# Fitting a helical minibinder to a Bradyrhizobium response regulator

A surface that mixes hydrocarbon with charge poses a double problem: a binder must cover the nonpolar groups without leaving neighboring polar groups short of partners. This site, on a response regulator from an unclassified Bradyrhizobium, set leucines and a proline among glutamines, charged side chains and backbone groups.

Target sequence: MGQGTPIAPTNPLAGKRILIVEDEYFLADDLADEFRRLGADVIGPVSEVVEAQKALQLGRPIDAALLDINLRSEMIFPFARALRELDIFFIFTTGYDKTSIRPEFADVPLWEKPLDIRAFTEGVAELLKGR

Starting binder, 94 residues: SKEEIKERFYKEIMEGIKEIKNEKDREKLKKLVERLFNASEKPSPYRMSVIYLALVNMKDPEGDLELLKEALEEEDNEELKEVIEFLIEILEEQ

The two are predicted to dock like this:
């Protein structure tokens, strides 16, 4: 029984490289496992912007980045701006408070924790279809 | 396009250079960046992003030095290496 529905074929993210910036270890691990199950090549997960920047420096293409805005780093928003300048698609995740997103990022998809891992990764896959 | 991305990075890097206090350092860095962007073999915009992030985050010199030194070890492009080396020099002299 192929539990893949028409919207979740064998590898809907095959050929996609997904950067995960998240400092909650179990959540990051769960996200990585699910994206890999959908065929993605996961970069990271990394828990700090310094490590995310190292991934950019390796020069590997990134199709999407998942950025936790509650990361304990002031650099998450400068990093997001760098991704925008690189034309790299990204989305934000946020914790309990709906932290004010800076107006420059008002158009960026935002997902609130706690995440339904499958629904979230399928949503990201759907967003990437138009890209 | 790659060209649009490079133009945006050039603009942002040049704005960041203005925040460097020492005039001689600003002028030298500007020349090195101009050589980099006019080079016949340019590094990818992904690699050039380290310059941008270091200039935006001058308040964390230890973090910037780590980024720049790691990038230098991996970099083959001579023009980008010169920019990275000079940024390291600036940060080490505070």
């Amino acid at each position: 029984m192929g539990q893949g529905t028409p919207i979740a074929p064998t590898n809907p993210l095959a050929g996609k490289r997904i950067l995960i910036v998240e400092d909650e270890y179990f959540l990051a691990d769960d996200l990585a496992d699910e994206f890999r199950r959908l065929g993605a090549d996961v970069i990271g997960p990394v828990s700090e912007v310094v490590e995310a920047q190292k991934a950019l420096q390796l020069g590997r293409p990134i199709d999407a980045a998942l950025l936790d805005i509650n990361l304990r780093s002031e650099m998450i928003f400068p990093f997001a701006r760098a991704l925008r300048e690189l034309d790299i698609f990204f989305i934000f995740t946020t914790g309990y408070d709906k932290t004010s997103i800076r107006p420059e990022f008002a158009d960026v998809p935002l997902w609130e924790k706690p995440l339904d891992i499958r629904a979230f990764t399928e949503g990201v896959a759907e967003l990437l279809k138009g890209r | 396009s790659k060209e649009e991305i490079k133009e945006r990075f050039y603009k942002e890097i040049m704005e960041g250079i203005k925040e460097i206090k020492n005039e001689k350092d600003r002028e030298k860095l500007k020349k090195l960046v101009e050589r980099l962007f006019n080079a016949s073999e340019k590094p990818s915009p992904y690699r050039m992003s380290v310059i941008y992030l270091a200039l935006v985050n001058m308040k964390d010199p230890e973090g910037d030095l780590e980024l720049l030194k790691e990038a230098l070890e991996e970099e083959d492009n001579e023009e980008l290496k010169e920019v990275i080396e000079f940024l390291i020099e600036i940060l080490e002299e505070q």

The structures and binding outcomes described here were estimated by computation, and none was measured.

The binder's first helix met the target's Glu85, Leu86 and Asp87. Its third helix ran from the target's Leu56 region to Pro78, and its fourth lay against the target's Val50, Gln53 and Lys54. Each candidate carried two binder mutations and was compared with the working design, the best so far, initially the starting binder.

## R47D and N57K

With R47D and N57K, the binder was predicted to bind worse. Binder Arg47 had only grazed the target's Leu56 and Gln57, while binder Asn57 had rested on target Met75. New charges may have suited these neutral neighbors poorly, but no reliable pose emerged to show it.

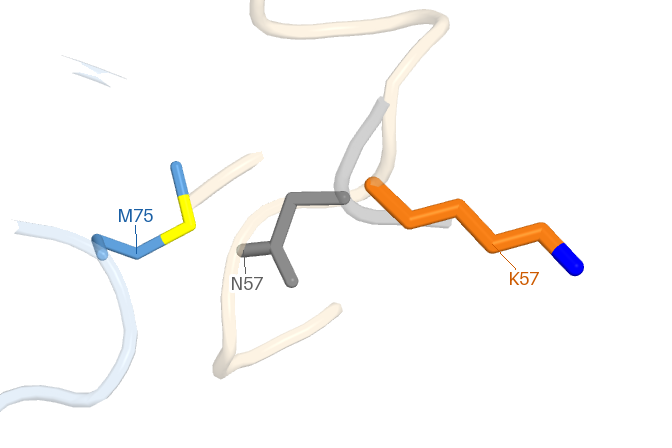
N57K, overlaid on the earlier pose, is shown beside target Met75, with the old side chain gray, the new one orange and target residues blue. Each close-up shows one of several predicted models, with close polar atoms joined by dashes; some don't hold up in repeat predictions, and the text doesn't count them.

## Y46F and L53K

The Y46F/L53K candidate was dropped, with far weaker predicted binding. Its placement was uncertain. Binder Tyr46 lost only a hydroxyl, but binder Leu53 had packed against the target's Gln53, Met75 and Pro78, where burying a lysine charge would probably be costly.

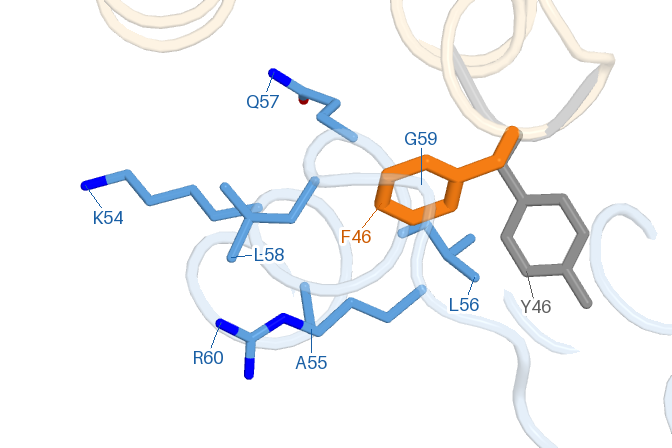
Y46F is overlaid on the earlier pose near target Leu56, Gly59 and Arg60.

## I5L and F9W

With I5L and F9W introduced, predicted affinity fell. Binder Ile5 had touched the target's Leu86 and Asp87, and binder Phe9 its Glu85 and Leu86. Both replacements stayed hydrophobic, so shape may have mattered, although the complex could not be modelled confidently.

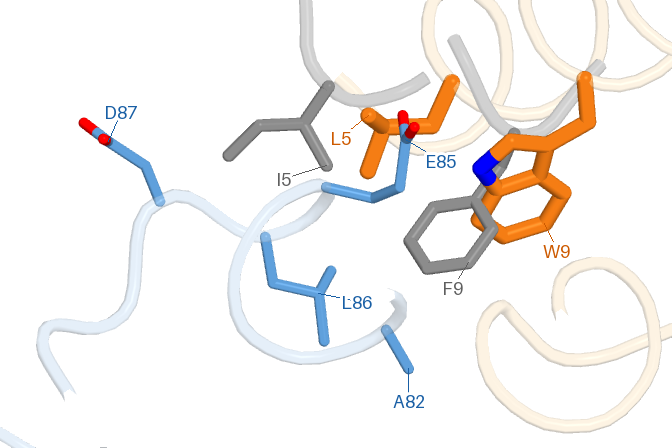
F9W and I5L are shown with target Ala82, Glu85, Leu86 and Asp87.

## R8A and Y46W

The R8A and Y46W substitutions greatly reduced predicted affinity. Binder Arg8 had formed salt bridges with the target's Glu85 and Asp87 and a hydrogen bond to the Glu85 backbone, none of which alanine's methyl group could supply. Tryptophan also added bulk at binder position 46. No dependable pose resulted.

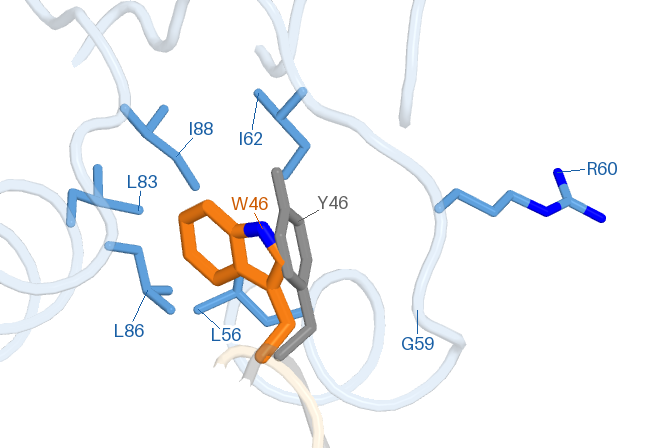
Y46W is superimposed on the earlier pose near target Leu56, Leu86 and Ile88.

## F9Y and A71N

As for F9Y and A71N, the binder was expected to bind far worse. Tyrosine added a hydroxyl to the ring that had packed on the target's Glu85 and Leu86, and asparagine enlarged a residue that had just brushed target Gln57. Those contacts did not explain so large a loss, and the new arrangement was unresolved.

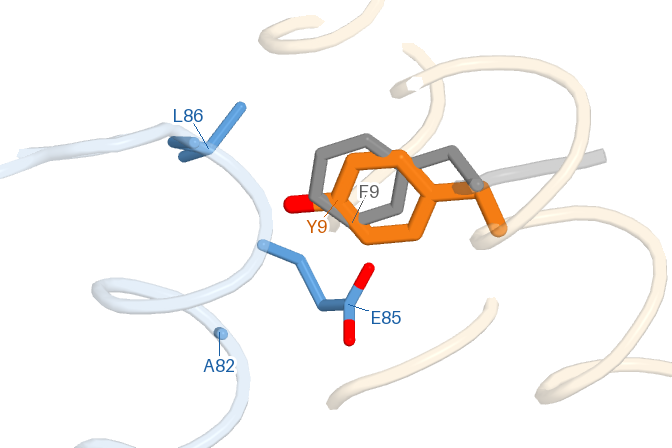
F9Y is shown with target Ala82, Glu85 and Leu86.

## L53V and L67A

The L53V/L67A candidate was set aside, with much poorer predicted binding. Both mutations shortened binder leucines, one lying on the target's Met75 and Pro78, the other on its Val50 and Gln53. Lost nonpolar coverage was a plausible cause, though no trustworthy pose confirmed it.

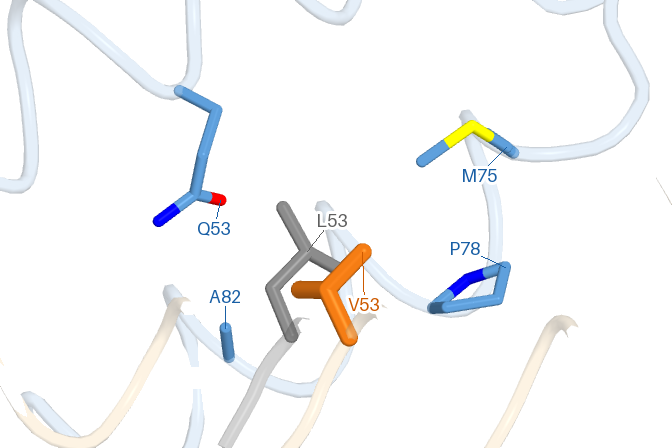
L53V is shown with target Gln53, Met75, Pro78 and Ala82.

## Y46R and L53N

With Y46R and L53N in place, predicted affinity dropped sharply. Binder Tyr46 had lain against the target's Leu56, Leu86, Ile88 and the Gly59 loop. Arginine replaced that ring while asparagine made binder position 53 polar. Without a credible pose, their effects could not be separated.

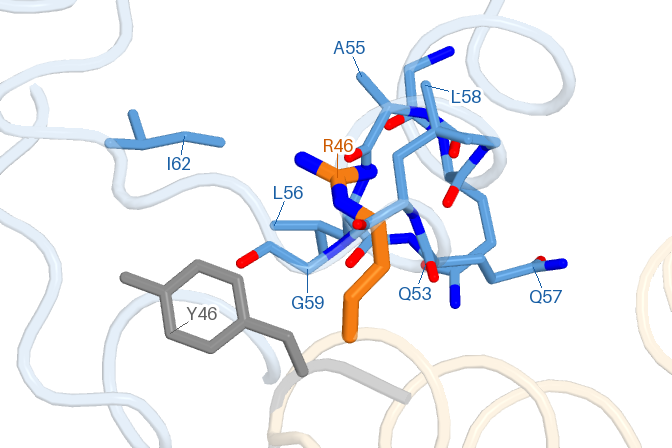
Y46R is laid onto the earlier pose near target Leu56, Gln57 and Gly59.

## Y46F and N57A

The Y46F and N57A substitutions lowered predicted affinity. They removed the binder's tyrosine hydroxyl and trimmed its contact with target Met75, leaving the pose in doubt. The loss was smaller than with Y46F/L53K, suggesting that lysine at binder position 53 was more damaging than alanine at 57.

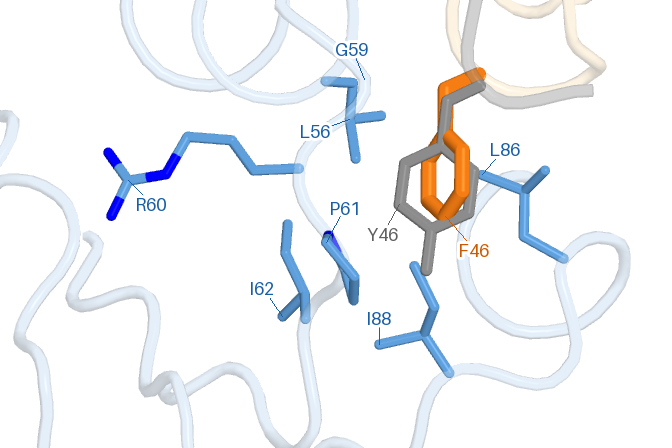
Y46F is shown with target Leu56, Pro61, Leu86 and Ile88.

## Y46I and V50P

With Y46I and V50P, the binder was predicted to bind far worse. Isoleucine offered less surface than tyrosine, and proline replaced the binder valine resting on target Gln57. Lacking a backbone NH, proline may have distorted the third helix. No convincing complex was obtained.

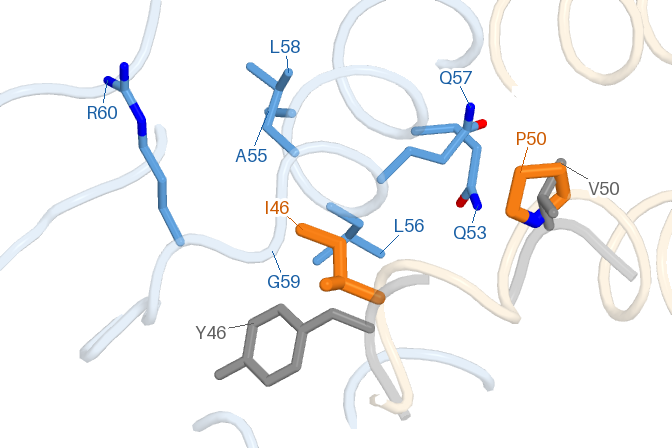
Y46I and V50P are overlaid on the earlier pose near target Gln53, Leu56 and Gln57.

## Y46R and V50R

The Y46R/V50R candidate was discarded, with far weaker predicted binding. It put two long cations one helical turn apart, in place of residues packed on the target's Leu56 and Gln57. Crowding or repulsion may have contributed, but the binder could not be placed reliably.

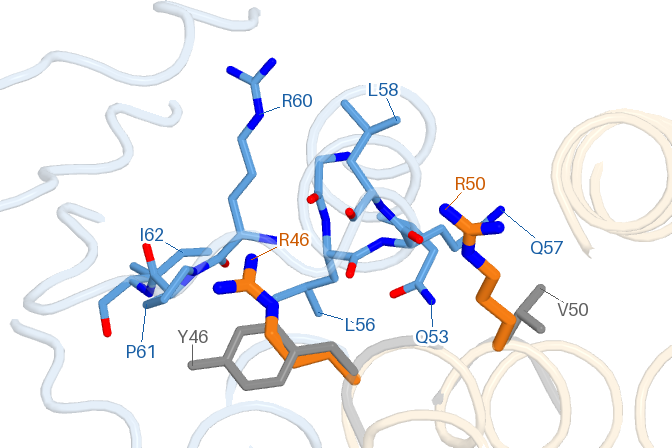
Y46R and V50R are superimposed on the earlier pose near target Leu56, Gln57 and Arg60.

## I5Q and Y46R

With I5Q and Y46R introduced, predicted affinity rose, and this candidate became the working design. Binder Gln5 still packed on target Leu86 and added a hydrogen bond to its backbone. Binder Arg46 packed on the target's Leu56, Gly59, Ile62 and Leu86 and hydrogen-bonded to the backbone of Leu56 and Arg60. Binder Glu12 also gained a salt bridge with target Arg81.

Both new residues thus combined packing with backbone bonding, though neither could be credited alone. Arginine's earlier losses had evidently depended on the accompanying residues.

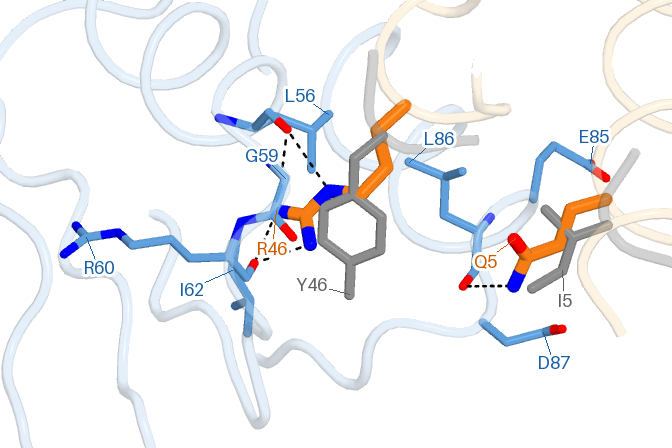
Y46R and I5Q are shown with target Leu56, Arg60, Leu86 and Asp87.

## Q5L and S49A

The Q5L and S49A substitutions sharply reduced predicted affinity. Binder Gln5 had hydrogen-bonded to the backbone of target Leu86, and binder Ser49 to target Gln53. Neither replacement side chain could do so, which may explain the loss, although the pose was unreliable.

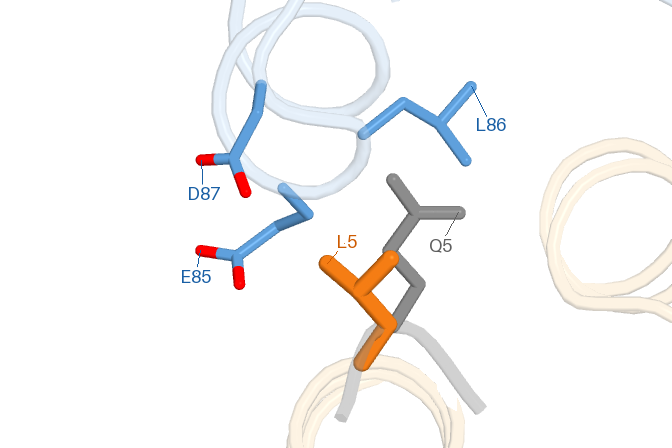
Q5L is shown with target Glu85, Leu86 and Asp87.

## Q5A and R46M

As for Q5A and R46M, the binder was expected to bind much worse. Methionine retained a long, flexible chain, but both mutations removed groups that had bonded to the target's backbone. No firm pose emerged, consistent with packing alone being insufficient here.

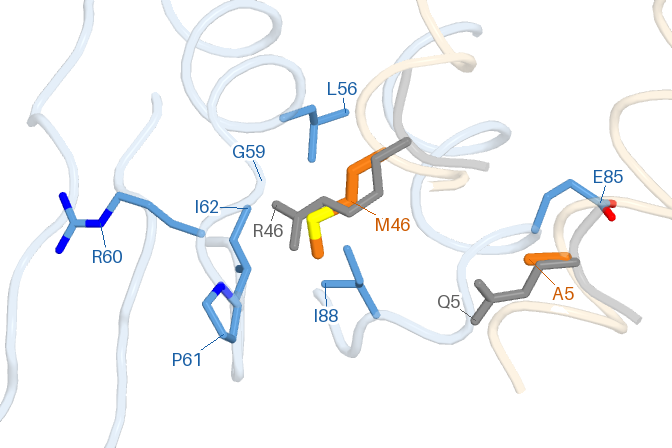
R46M and Q5A are shown with target Leu56, Arg60 and Glu85.

## R8H and A71S

The R8H/A71S candidate was rejected, with weaker predicted binding. Binder His8 hydrogen-bonded to target Glu85 but lost arginine's salt bridges and backbone bond. Binder Ser71 gained a hydrogen bond to target Gln57. Elsewhere, binder Phe9 left target Ala82, and binder Glu12 lost its bridge to target Arg81. The new hydrogen bonds apparently did not repay these losses.

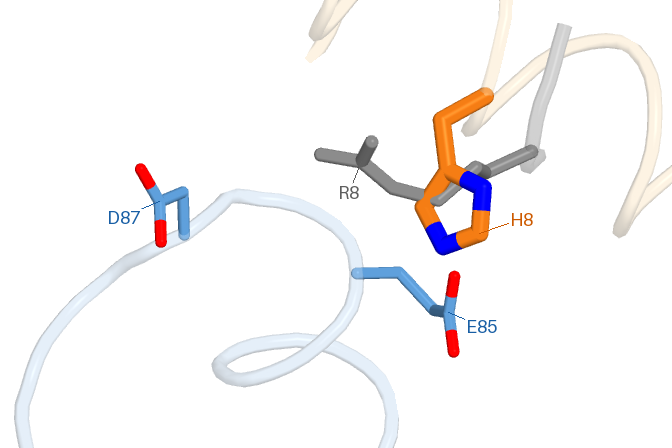
R8H is shown with target Glu85 and Asp87.

## L67D and E70D

With L67D and E70D in place, predicted affinity fell steeply. Aspartate put a charge where binder Leu67 had covered the target's Val50 and Gln53, and shortened the acid that had paired with target Lys54. Either could have hurt, and the binding geometry remained uncertain.

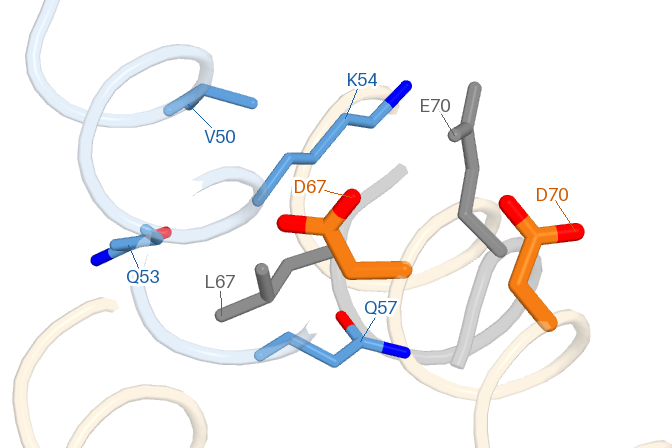
L67D and E70D are shown with target Val50, Gln53, Lys54 and Gln57.

## L53N and E66Y

The L53N and E66Y substitutions greatly weakened predicted affinity. Binder Leu53 had packed on the target's Gln53, Met75, Pro78 and Phe79, largely nonpolar company for an amide. Tyrosine added bulk where binder Glu66 had touched target Val50. The modelling did not settle on a pose.

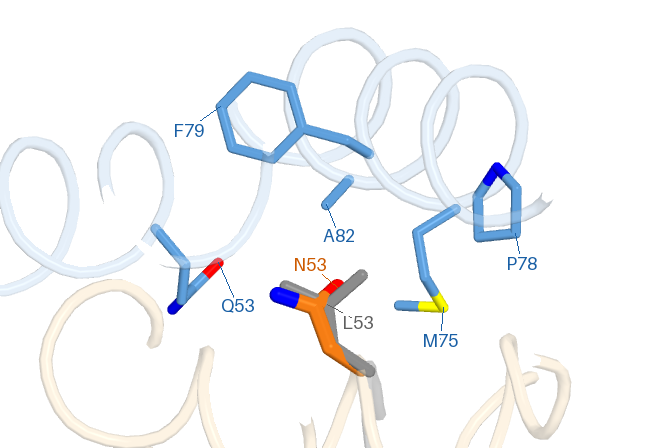
L53N is laid onto the earlier pose near target Met75, Pro78 and Phe79.

## R46K and V56A

With R46K and V56A, the binder was predicted to bind far worse. Lysine kept the charge of binder Arg46 but lacked the branched group suited to bridging two backbone sites. Alanine shortened binder Val56, which had touched the target's Met75 and Pro78. No secure pose was found.

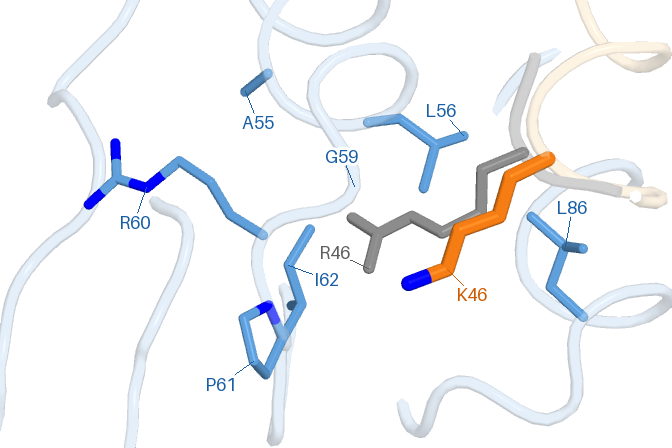
R46K is shown with target Leu56, Gly59, Arg60 and Leu86.

## R46N and V56A

The R46N/V56A candidate, predicted to bind far better, became the working design. Binder Asn46 kept the hydrogen bond to the backbone of target Leu56 and packed on the target's Leu56 and Leu86, while binder Ala56 still touched target Pro78. Binder Arg47 gained a hydrogen bond to the backbone of target Gln57, although binder Glu66 approached the like charge of target Glu48.

The preceding candidate shared V56A, so asparagine was clearly favored over lysine at binder position 46. Its compact amide may have let the helix seat better, but the gain over the working design belonged to both mutations together.

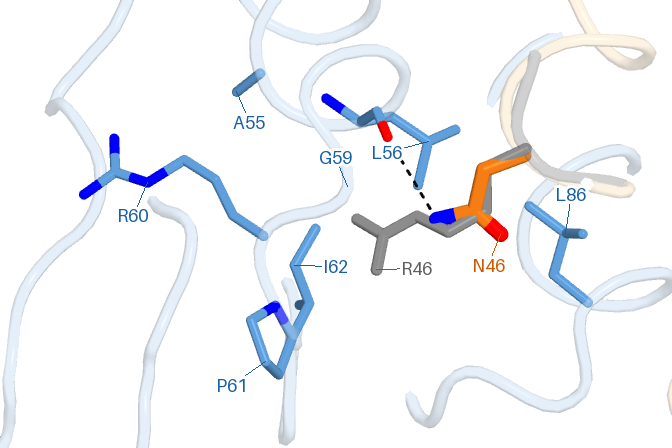
R46N is shown with target Leu56, Gly59, Arg60 and Leu86.

## V50M and D64M

With V50M and D64M introduced, predicted affinity rose, and both were retained. Binder Met50 packed on target Gln57, as valine had. Binder Met64 made no steady target contact, whereas aspartate had skimmed target Met75.

The third helix appeared to shift. Target Gln57 gained hydrogen bonds from binder Ser49 and the backbone of binder Asn46, but lost its bond with binder Arg47. Binder Asn46 stopped packing on target Leu56, and binder Leu53 exchanged target Met75 for Ala82. This rearrangement may have mattered more than either methionine's own contacts.

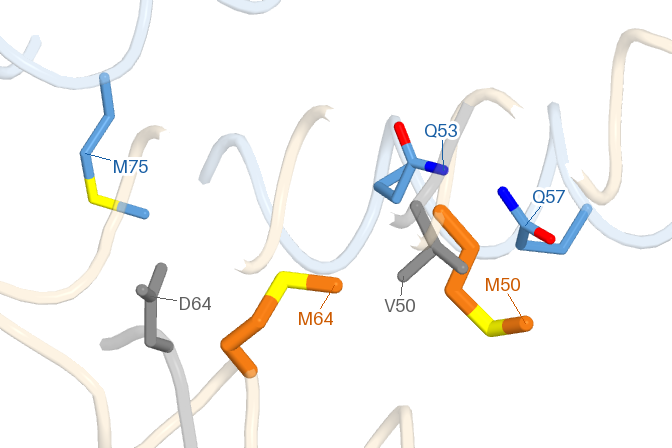
V50M and D64M are shown with target Gln53, Gln57 and Met75.

## The final design

The best design carried I5Q, Y46N, V50M, V56A and D64M. It had a confidently modelled interface and was predicted to bind far better than the starting binder.

Final sequence: SKEEQKERFYKEIMEGIKEIKNEKDREKLKKLVERLFNASEKPSPNRMSMIYLALANMKDPEGMLELLKEALEEEDNEELKEVIEFLIEILEEQ

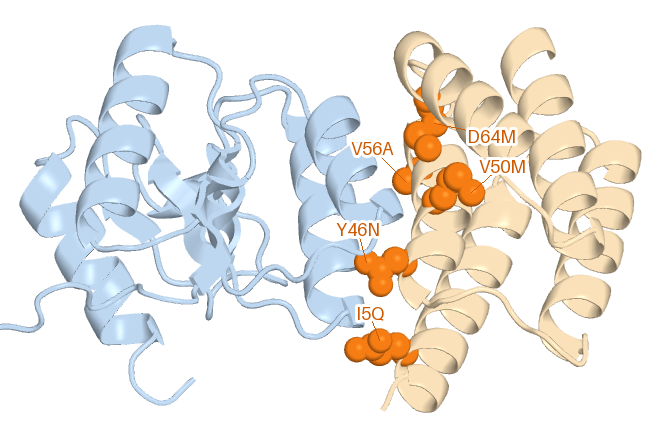
The final complex shows the target in pale blue, the binder in pale orange and side chains differing from the start as orange spheres.

## What the target wanted

The predictions favored a nonpolar center edged by hydrogen bonds. Binder Leu53 covered the target's Pro78, Phe79 and Ala82, supported by binder Phe9, Tyr52 and Ala56. Binder Leu67 and Met50 packed against target Gln57. At the edges, amides at binder positions 5 and 46 bonded to the backbone of the target's Leu86 and Leu56, and binder Ser49 bonded to target Gln57. Binder Arg8 paired with the target's Glu85 and Asp87, binder Glu70 with target Lys54, and binder Asp60 with target Arg72.

Because mutations came in pairs, the cautions were inferences. The predictions disfavored smaller or polar replacements for binder Leu53 and Leu67, larger rings at position 9, proline or arginine at 50, and lysine at 46. Above all, they favored keeping arginine at binder position 8 and well-fitted hydrogen-bonding side chains, rather than purely nonpolar ones, at positions 5 and 46.